# A nanobody interface on a DUF2470 domain-containing protein

One glutamate stands out in the binding site of this seed-plant DUF2470 domain-containing protein. It projects from a helix and hydrogen-bonds to the backbone of the starting nanobody's CDR3 loop. All structures and affinity changes described here are computational predictions, not experimental observations.

Target sequence: MKWIWKLLKRSKVDPLAFLSAKLIDGINRSESRRRALVLFCFIYLNADARDAFMLSVDSKGFDVLAKVPSSRSKDGISEYVWKQFRFPFKEEARDVETFCHQLVKMEEEAVKKVSGHSGLT

Starting nanobody: QVQLQESGGGLVQAGGSLRLSCAASGSTFNILAMGWYRQAPGKEREFVAGINILGSTKYADSVKGRFTISRDNAKNTVYLQMNSLKPEDTAVYYCAVGALFGALVGLGYGEIYDYWGQGTQVTVSS

The predicted pose of the binder on its target:
């Protein structure tokens, strides 16, 4: 089966592996960067996250661990749970430059969408 | 890892203009956020202007309309054009750059800037 062989070939060393821990730490220690992750949850996933941390990074995107409401509308109980969400890139990020460029693009798009709702940029 | 070279400071009369420059070298990454801070004697360092890699900007209210931040991505250089200078603009001006996120909501937050210059004196005489 060709699909298994293709999957195994794509499991090669990810070009961001050497930077993921340092990048993740730098993002998670910053309140403003964590708020950007919260904004991503709101804009791209329609998720009302109260807090968010970057969990993992690879060339195809990143994962966020976010504190979101559980199914409170049914039971009338307001509870929060930690869920993992995947944010894919439009194009594979082959290096740190491309990865960071895509994050900045996502942030600017998300900010524009929030500002557009208020009628001011 | 990153070295910042500031230039363009000096003495100028009120109403005059100066252009500050700051070149970032020694990094294999693009610099995602670049900005200017200033500190007058006896005061806290304050945000002046910031710009991200896509060209989006943020200014302190005290300098809006008078100062313009810009960047040259090919040279990793940030500029601050300062017009209509006032004596209260007298300060040491610091260049700052961030190599991680260049978040618009965070351009005024010092925590996004990983590297700081040594500062250049701007003195505006009355």
């Amino acid at each position: 089966m060709k699909w298994i062989w293709k999957l195994l070939k794509r499991s090669k060393v990810d070009p961001l592996a050497f930077l993921s821990a340092k990048l993740i730490d730098g993002i998670n220690r910053s309140e403003s960067r964590r708020r950007a992750l919260v904004l991503f949850c709101f804009i791209y996933l329609n998720a009302d996250a109260r807090d968010a941390f970057m969990l993992s990074v690879d060339s195809k995107g990143f994962d966020v661990l976010a504190k979101v409401p559980s199914s409170r509308s049914k039971d009338g109980i307001s509870e929060y749970v930690w869920k993992q969400f995947r944010f894919p890139f439009k194009e594979e990020a082959r290096d740190v430059e491309t990865f960071c460029h895509q994050l900045v693009k996502m942030e600017e798009e998300a900010v524009k969408k929030v500002s557009g709702h208020s009628g001011l940029t | 890892q990153v070295q910042l070279q500031e230039s363009g400071g000096g003495l100028v009369q009120a109403g005059g203009s100066l252009r500050l420059s700051c070149a970032a070298s020694g990094s294999t990454f693009n610099i995602l956020a670049m900005g200017w801070y200033r500190q007058a004697p006896g005061k806290e360092r304050e945000f002046v202007a910031g710009i991200n890699i896509l060209g989006s900007t943020k200014y302190a209210d005290s300098v809006k309309g008078r100062f313009t931040i810009s960047r040259d991505n090919a040279k990793n250089t940030v500029y601050l054009q300062m017009n209509s200078l006032k004596p209260e603009d007298t300060a040491v001006y610091y260049c700052a750059v961030g190599a991680l996120f260049g978040a618009l909501v965070g351009l005024g937050y010092g925590e996004i800037y990983d590297y700081w210059g040594q500062g250049t004196q701007v003195t505006v005489s009355s």

Residues are numbered sequentially along each chain, without an antibody numbering scheme. The glutamate, target Glu107, shares its helix with Val104, Glu108 and Val111, while a second helical stretch, running from Glu31 through Phe40, forms the other side of the site. The nanobody's CDR1 and CDR2 meet the Glu107 helix, and CDR3 spans both sides. Every edit is made in the nanobody, and each variant is compared with the current lead, the best design up to that point.

## CDR3 and the adjoining CDR2 contact

The first variant combines Leu100→Val and Ile112→Pro in CDR3 and is expected to reduce affinity. Both original side chains lie against target Arg33, and Ile112 also hydrogen-bonds to it through the backbone. Valine has less reach, while proline restricts the backbone and lacks an amide hydrogen. Either could disturb these contacts, although the variant has no reliable modelled position.

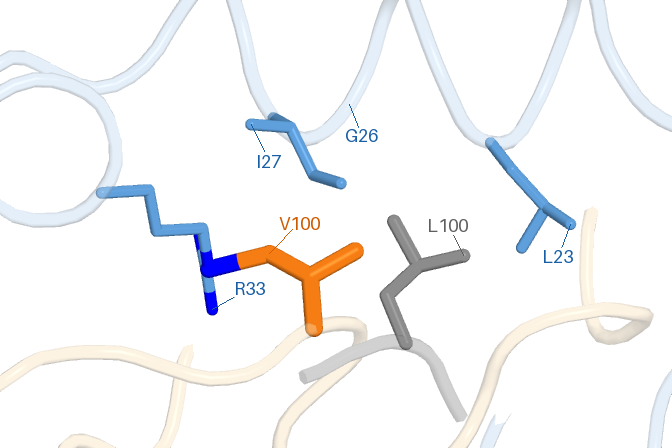
Leu100→Val beside target Ile27 and Arg33, with the old side chain gray, the new one orange and target residues blue, as in all close-ups. In every panel, a dashed line is a polar contact in that particular model; the text counts only contacts that most of the models share.

Gly102→Lys is also expected to reduce affinity. This CDR3 glycine only grazes target Glu107, and the lysine cannot be placed with confidence. A positive charge might seem to suit a nearby glutamate, so the result suggests that the small size or backbone freedom of glycine matters more.

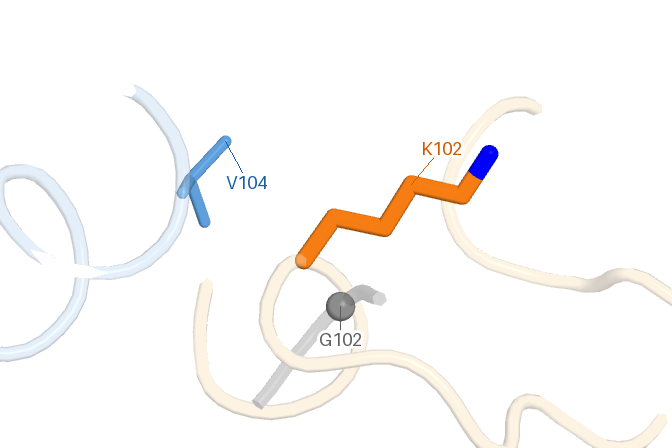
Gly102→Lys, shown with target Val104.

With Ala99→Gly, the prediction is reduced affinity. Ala99, early in CDR3, makes only marginal contact with target Cys100, and the variant's binding geometry is uncertain. The contacts explain little here, though a glycine may leave the loop too flexible.

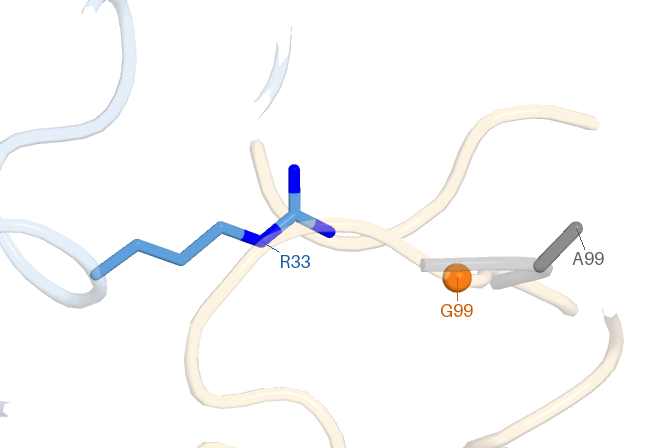
Ala99→Gly near target Arg33, with the variant superimposed on the earlier design's pose.

Pairing Ser56→Arg in CDR2 with Gly106→Pro in CDR3 is expected to reduce affinity. In the current lead, Ser56 hydrogen-bonds to target Glu108, and Gly106 brushes target Ser32. No dependable structure emerges for the variant. Losing the serine's bond or stiffening the loop could each be costly, and the pair does not separate them.

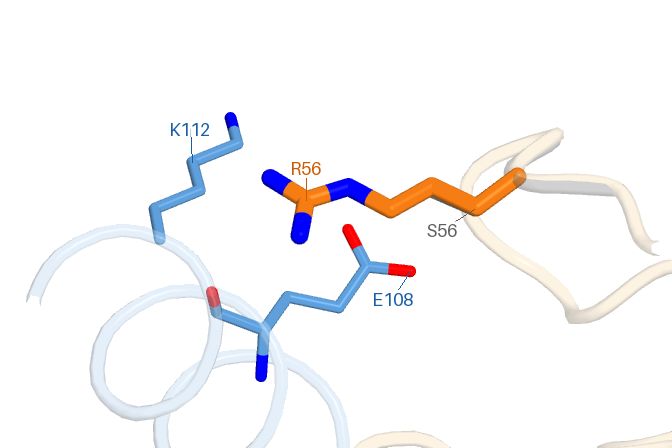
Ser56→Arg near target Glu108 and Lys112, overlaid on the earlier design's pose.

Gly106→Asp together with Glu111→Asp leaves predicted affinity about the same, and neither edit is kept. Glu111, late in CDR3, rests on target Ser30 and hydrogen-bonds to Ser30, Ser32 and the backbone of Glu31 and Ser32. Aspartate retains the carboxylate suited to those bonds, but neither new side chain is reliably located. The edits may both be neutral, or they may cancel.

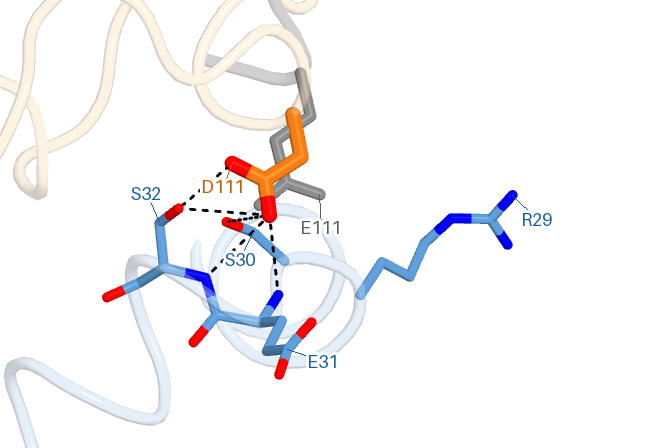
Glu111→Asp from the paired variant, with target Arg29, Ser30, Glu31 and Ser32.

A variant carrying Phe101→Leu and Glu111→His is expected to have reduced affinity. Phe101 of CDR3 nestles against target Ile27, Arg33 and Leu103, and leucine offers less surface than its ring. Histidine, meanwhile, removes the carboxylate facing target Ser30 and Ser32. The new contacts are unresolved, and either loss could be responsible.

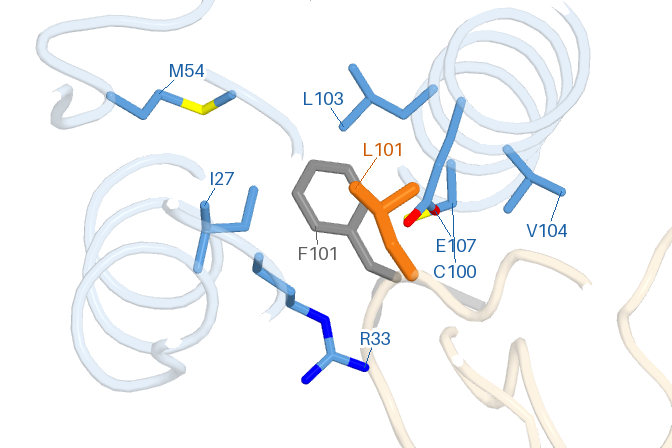
Phe101→Leu among target Ile27, Arg33, Leu103, Val104 and Glu107.

On its own, Phe101→Met is expected to reduce affinity. Whether methionine keeps the ring's contacts with target Ile27, Arg33 and Leu103 is unclear, because its placement is uncertain. Hydrophobicity alone appears insufficient at this position, which probably benefits from a broad, rigid aromatic face.

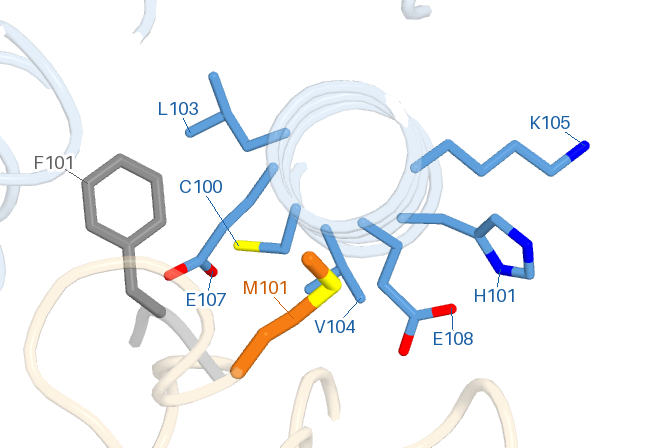
Phe101→Met superimposed on the earlier design's pose, near target Cys100, Leu103, Val104 and Glu107.

Made alone, Glu111→Asp is expected to enhance affinity, and this variant becomes the current lead. Aspartate preserves the glutamate's hydrogen bonds to target Ser30, Ser32 and the backbone of Glu31 and Ser32. Elsewhere, nanobody Val105 gains packing against target Glu107. A carboxylate suits the exposed amide groups at the start of a helix, and the shorter side chain may engage them with less loss of freedom. In hindsight, Gly106→Asp probably offsets this benefit in the earlier pair.

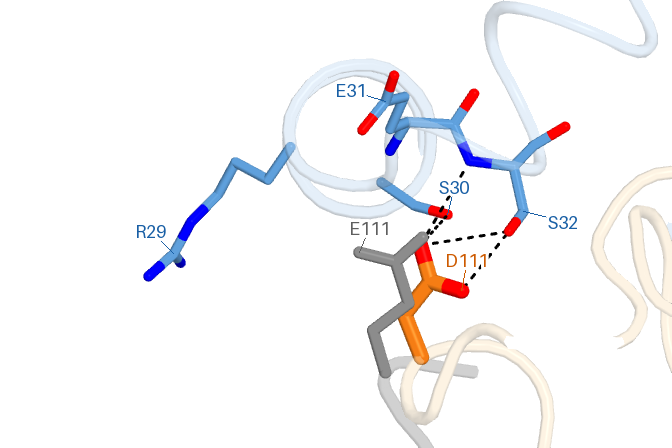
Glu111→Asp as a single edit, beside target Ser30, Glu31 and Ser32.

## CDR1 and the far end of CDR3

In CDR1, Leu32→His is expected to reduce affinity. Leu32 only skims target Val104 in the current lead, whereas histidine settles against target Cys100. Nanobody Leu100 and Phe101 also gain contacts, with target Cys100 and Val104 respectively. These additions do not explain the decline, which may reflect the cost of setting a polar ring against a nonpolar surface.

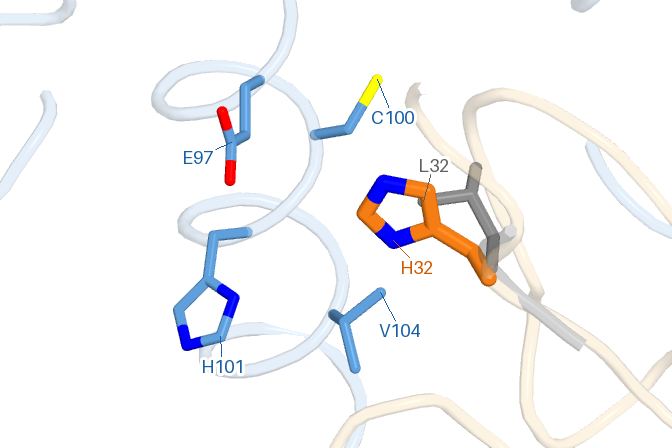
Leu32→His near target Glu97, Cys100, His101 and Val104, with the old binder overlaid on the new pose.

Together, Gly110→Ser and Ile112→Thr are expected to enhance affinity, and both CDR3 edits pass into the current lead. Position 110 has no persistent target contact before or after, and position 112 now makes only glancing contact with target Ser32, whether as isoleucine or threonine. The gain in contact is in CDR2, where Leu54 meets target Lys112. Small polar residues may favor a useful loop shape, but the local contacts give no clear explanation, and neither edit can be credited alone.

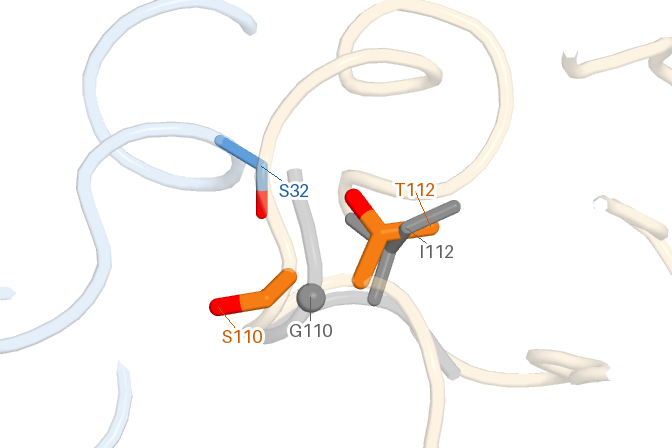
Gly110→Ser and Ile112→Thr, shown with target Ser32.

Leu32→Val is expected to reduce affinity sharply. Leu32 now rests against target Val104, as does its replacement, and nanobody Asp111 gains a backbone hydrogen bond to target Arg33. The contacts do not account for so large a loss. Valine, shorter and branched nearer the backbone, may fill the space less well or alter CDR1's shape.

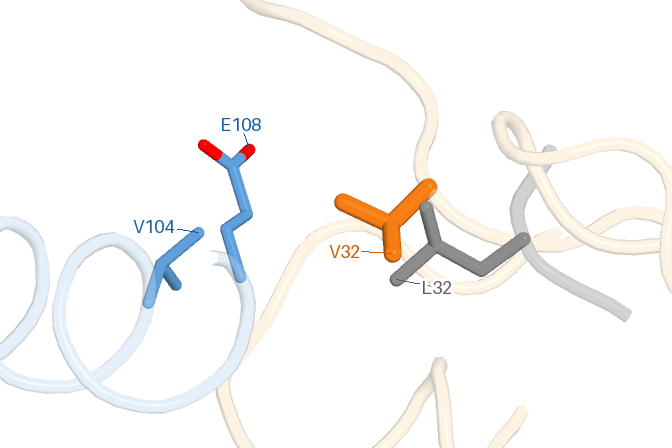
Leu32→Val beside target Val104 and Glu108.

For Leu32→Tyr combined with Tyr109→Asn, reduced affinity is expected. Tyr32 maintains the contact with target Val104. In CDR3, however, Tyr109 lies across target Glu31, Ser32 and Arg35, and asparagine exchanges that packing for a hydrogen bond to Glu31. Nanobody Thr112 also gains a bond to target Ser32. The new bonds may not repay the lost aromatic surface, although the bulkier residue in CDR1 could contribute too.

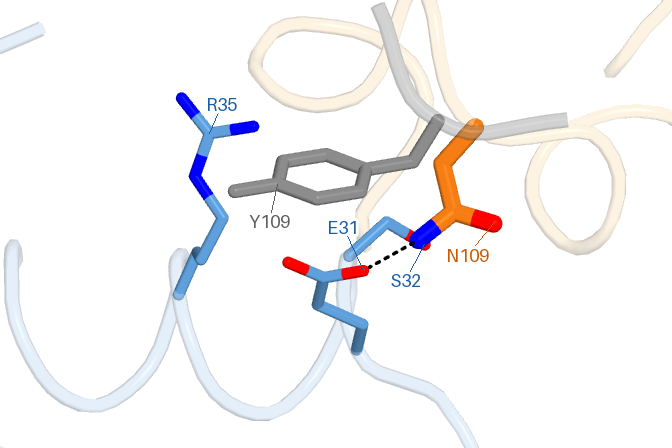
Tyr109→Asn with target Glu31, Ser32 and Arg35.

## The centre of CDR3 and its flanks

Introducing Phe101→Glu and Val105→Trp is expected to reduce affinity greatly. In the current lead, Phe101 contacts target Ile27, Arg33, Ala36, Leu37, Phe40, Leu103 and Glu107, and its backbone bonds to Arg33. Val105 sits against target Arg35 and Ala36 while its backbone bonds to Glu107. The variant cannot be positioned reliably. A charge in this largely hydrophobic pocket is probably costly, and tryptophan may be too large for the valine's place.

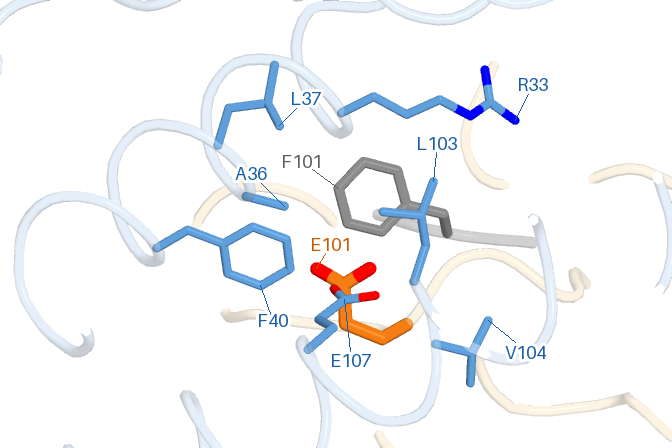
Phe101→Glu overlaid on the earlier design's pose, among target Arg33, Ala36, Leu37, Phe40 and Leu103.

Leu32→Arg with Gly102→Asp likewise brings a large predicted reduction in affinity. The original leucine covers target Val104, and the glycine's backbone now hydrogen-bonds to target Glu107. Although the new arrangement is uncertain, arginine would bring charge to a nonpolar contact, and aspartate would add bulk and a repelling charge near Glu107.

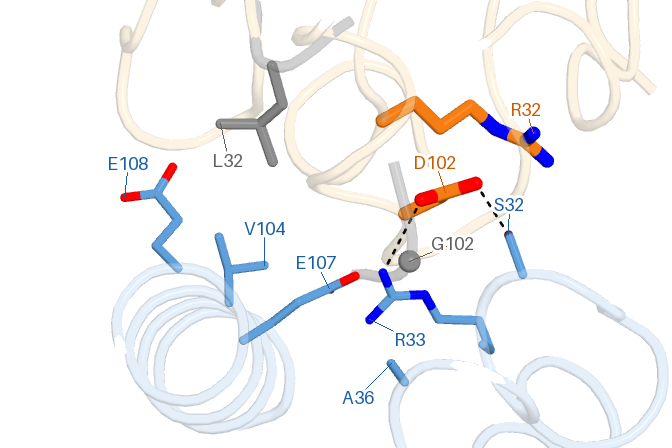
Leu32→Arg and Gly102→Asp, with target Arg33, Val104, Glu107 and Glu108.

The combination of Ser56→Arg and Leu100→Gln is expected to enhance affinity, and both edits join the current lead. Ser56 has by now no lasting target contact, whereas the longer arginine reaches target Ser115 and hydrogen-bonds to it. Leu100 only lightly touches target Arg33 and Val104, while glutamine forms a hydrogen bond to Arg33. Nanobody Ala103 also regains a backbone bond to target Glu107. Both edits plausibly help by giving underused positions a polar partner, but their shares are unknown. The earlier loss with Arg56 may therefore stem from the accompanying Pro106 or from the different design it entered.

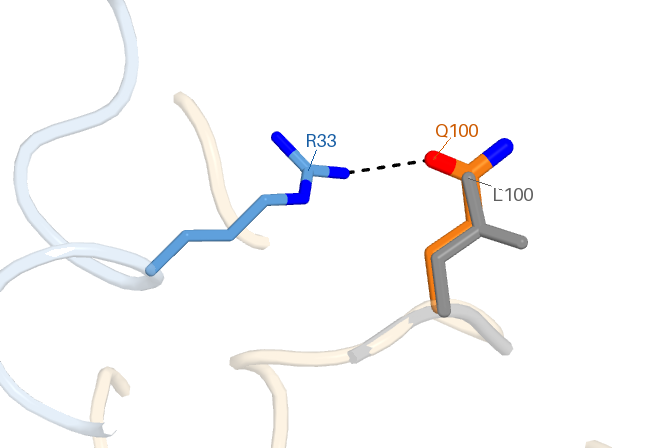
Leu100→Gln beside target Arg33.

When Gly102→Tyr accompanies Asp111→Lys, affinity is expected to be greatly reduced. Tyrosine adds a large ring where the glycine's backbone bonds to target Glu107. Lysine cannot accept the hydrogen bonds that Asp111 receives around target Ser30 and Ser32, even though it removes a like-charge pairing with target Glu31. Without a trustworthy structure, both crowding and the loss of those bonds remain plausible causes.

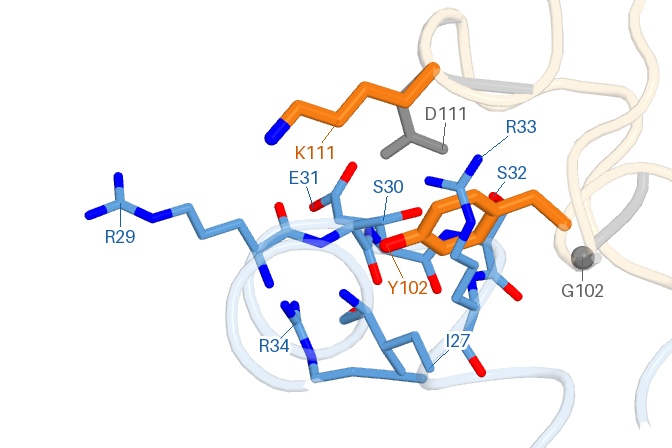
Gly102→Tyr and Asp111→Lys superimposed on the earlier design's pose, near target Ser30, Glu31, Ser32 and Arg33.

Val105→Ser and the reversion Thr112→Ile are together expected to reduce affinity substantially. Val105 fits against target Arg35, Ala36 and Glu107 and bonds to Glu107 through its backbone, whereas Thr112 scarcely reaches target Ser32. The variant's contacts cannot be assigned with confidence. Serine probably gives up useful nonpolar packing, but the reversion also undoes part of an earlier favorable pair.

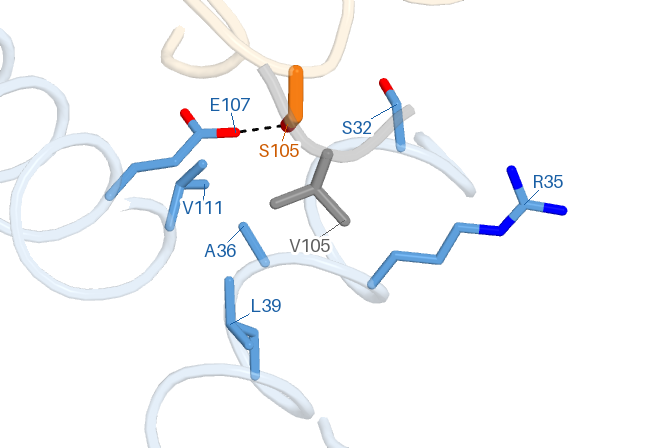
Val105→Ser among target Arg35, Ala36, Leu39 and Glu107.

With Leu32→Val and Leu104→Met, a steep reduction in affinity is expected. In CDR3, methionine reproduces the leucine's backbone bond to target Glu107 and its packing against Glu107 and Glu108. Val32, however, loses the contact with target Val104 and finds no stable replacement. Since Leu32→Val alone is strongly unfavorable in an earlier lead, it is the likelier cause.

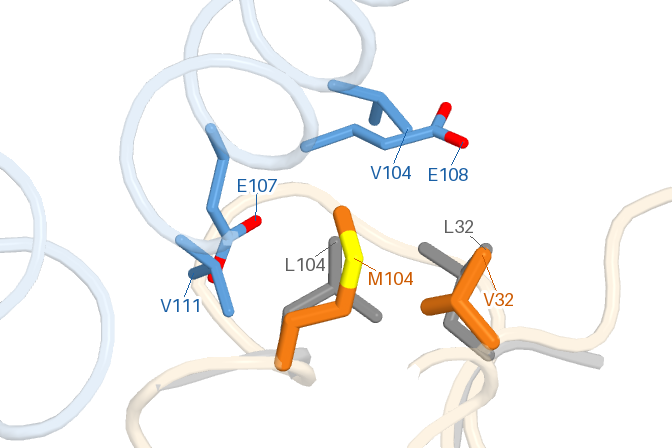
Leu32→Val and Leu104→Met, with target Val104, Glu107, Glu108 and Val111.

## The interface as a whole

The best design overall carries Ser56→Arg, Leu100→Gln, Gly110→Ser, Glu111→Asp and Ile112→Thr. Together, these edits are expected to enhance affinity greatly over the starting nanobody, and the interface is modelled with confidence.

Final nanobody: QVQLQESGGGLVQAGGSLRLSCAASGSTFNILAMGWYRQAPGKEREFVAGINILGRTKYADSVKGRFTISRDNAKNTVYLQMNSLKPEDTAVYYCAVGAQFGALVGLGYSDTYDYWGQGTQVTVSS

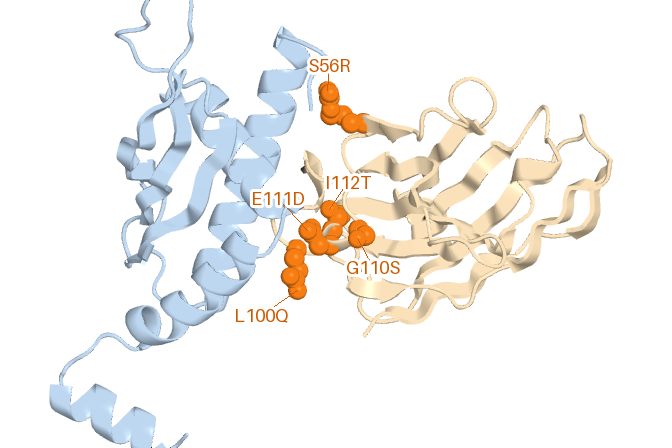
The whole final complex, with the target pale blue, the nanobody pale orange and side chains that differ from the start as orange spheres.

The predictions favor a binder whose CDR3 backbone, from Gly102 to Val105, hydrogen-bonds to target Glu107, with glycine retained at 102 and a compact hydrophobic residue at 105. Beside this segment, they favor an aromatic Phe101 in the pocket lined by target Ala36, Leu37, Phe40 and Leu103. A short carboxylate at binder position 111 suits target Ser30 through Ser32, and leucine at binder position 32, against target Val104, fares better than every alternative tried.

Support for the rest comes from paired edits and is less specific. It favors keeping the ring of binder Tyr109, placing long hydrogen-bonding side chains at 56 and 100 to reach target Ser115 and Arg33, and using small polar residues at 110 and 112. The predictions argue against adding charge at the hydrophobic contacts, enlarging binder Gly102, shortening Leu32 or Ala99, removing the acid at 111, or introducing proline at 106 or 112.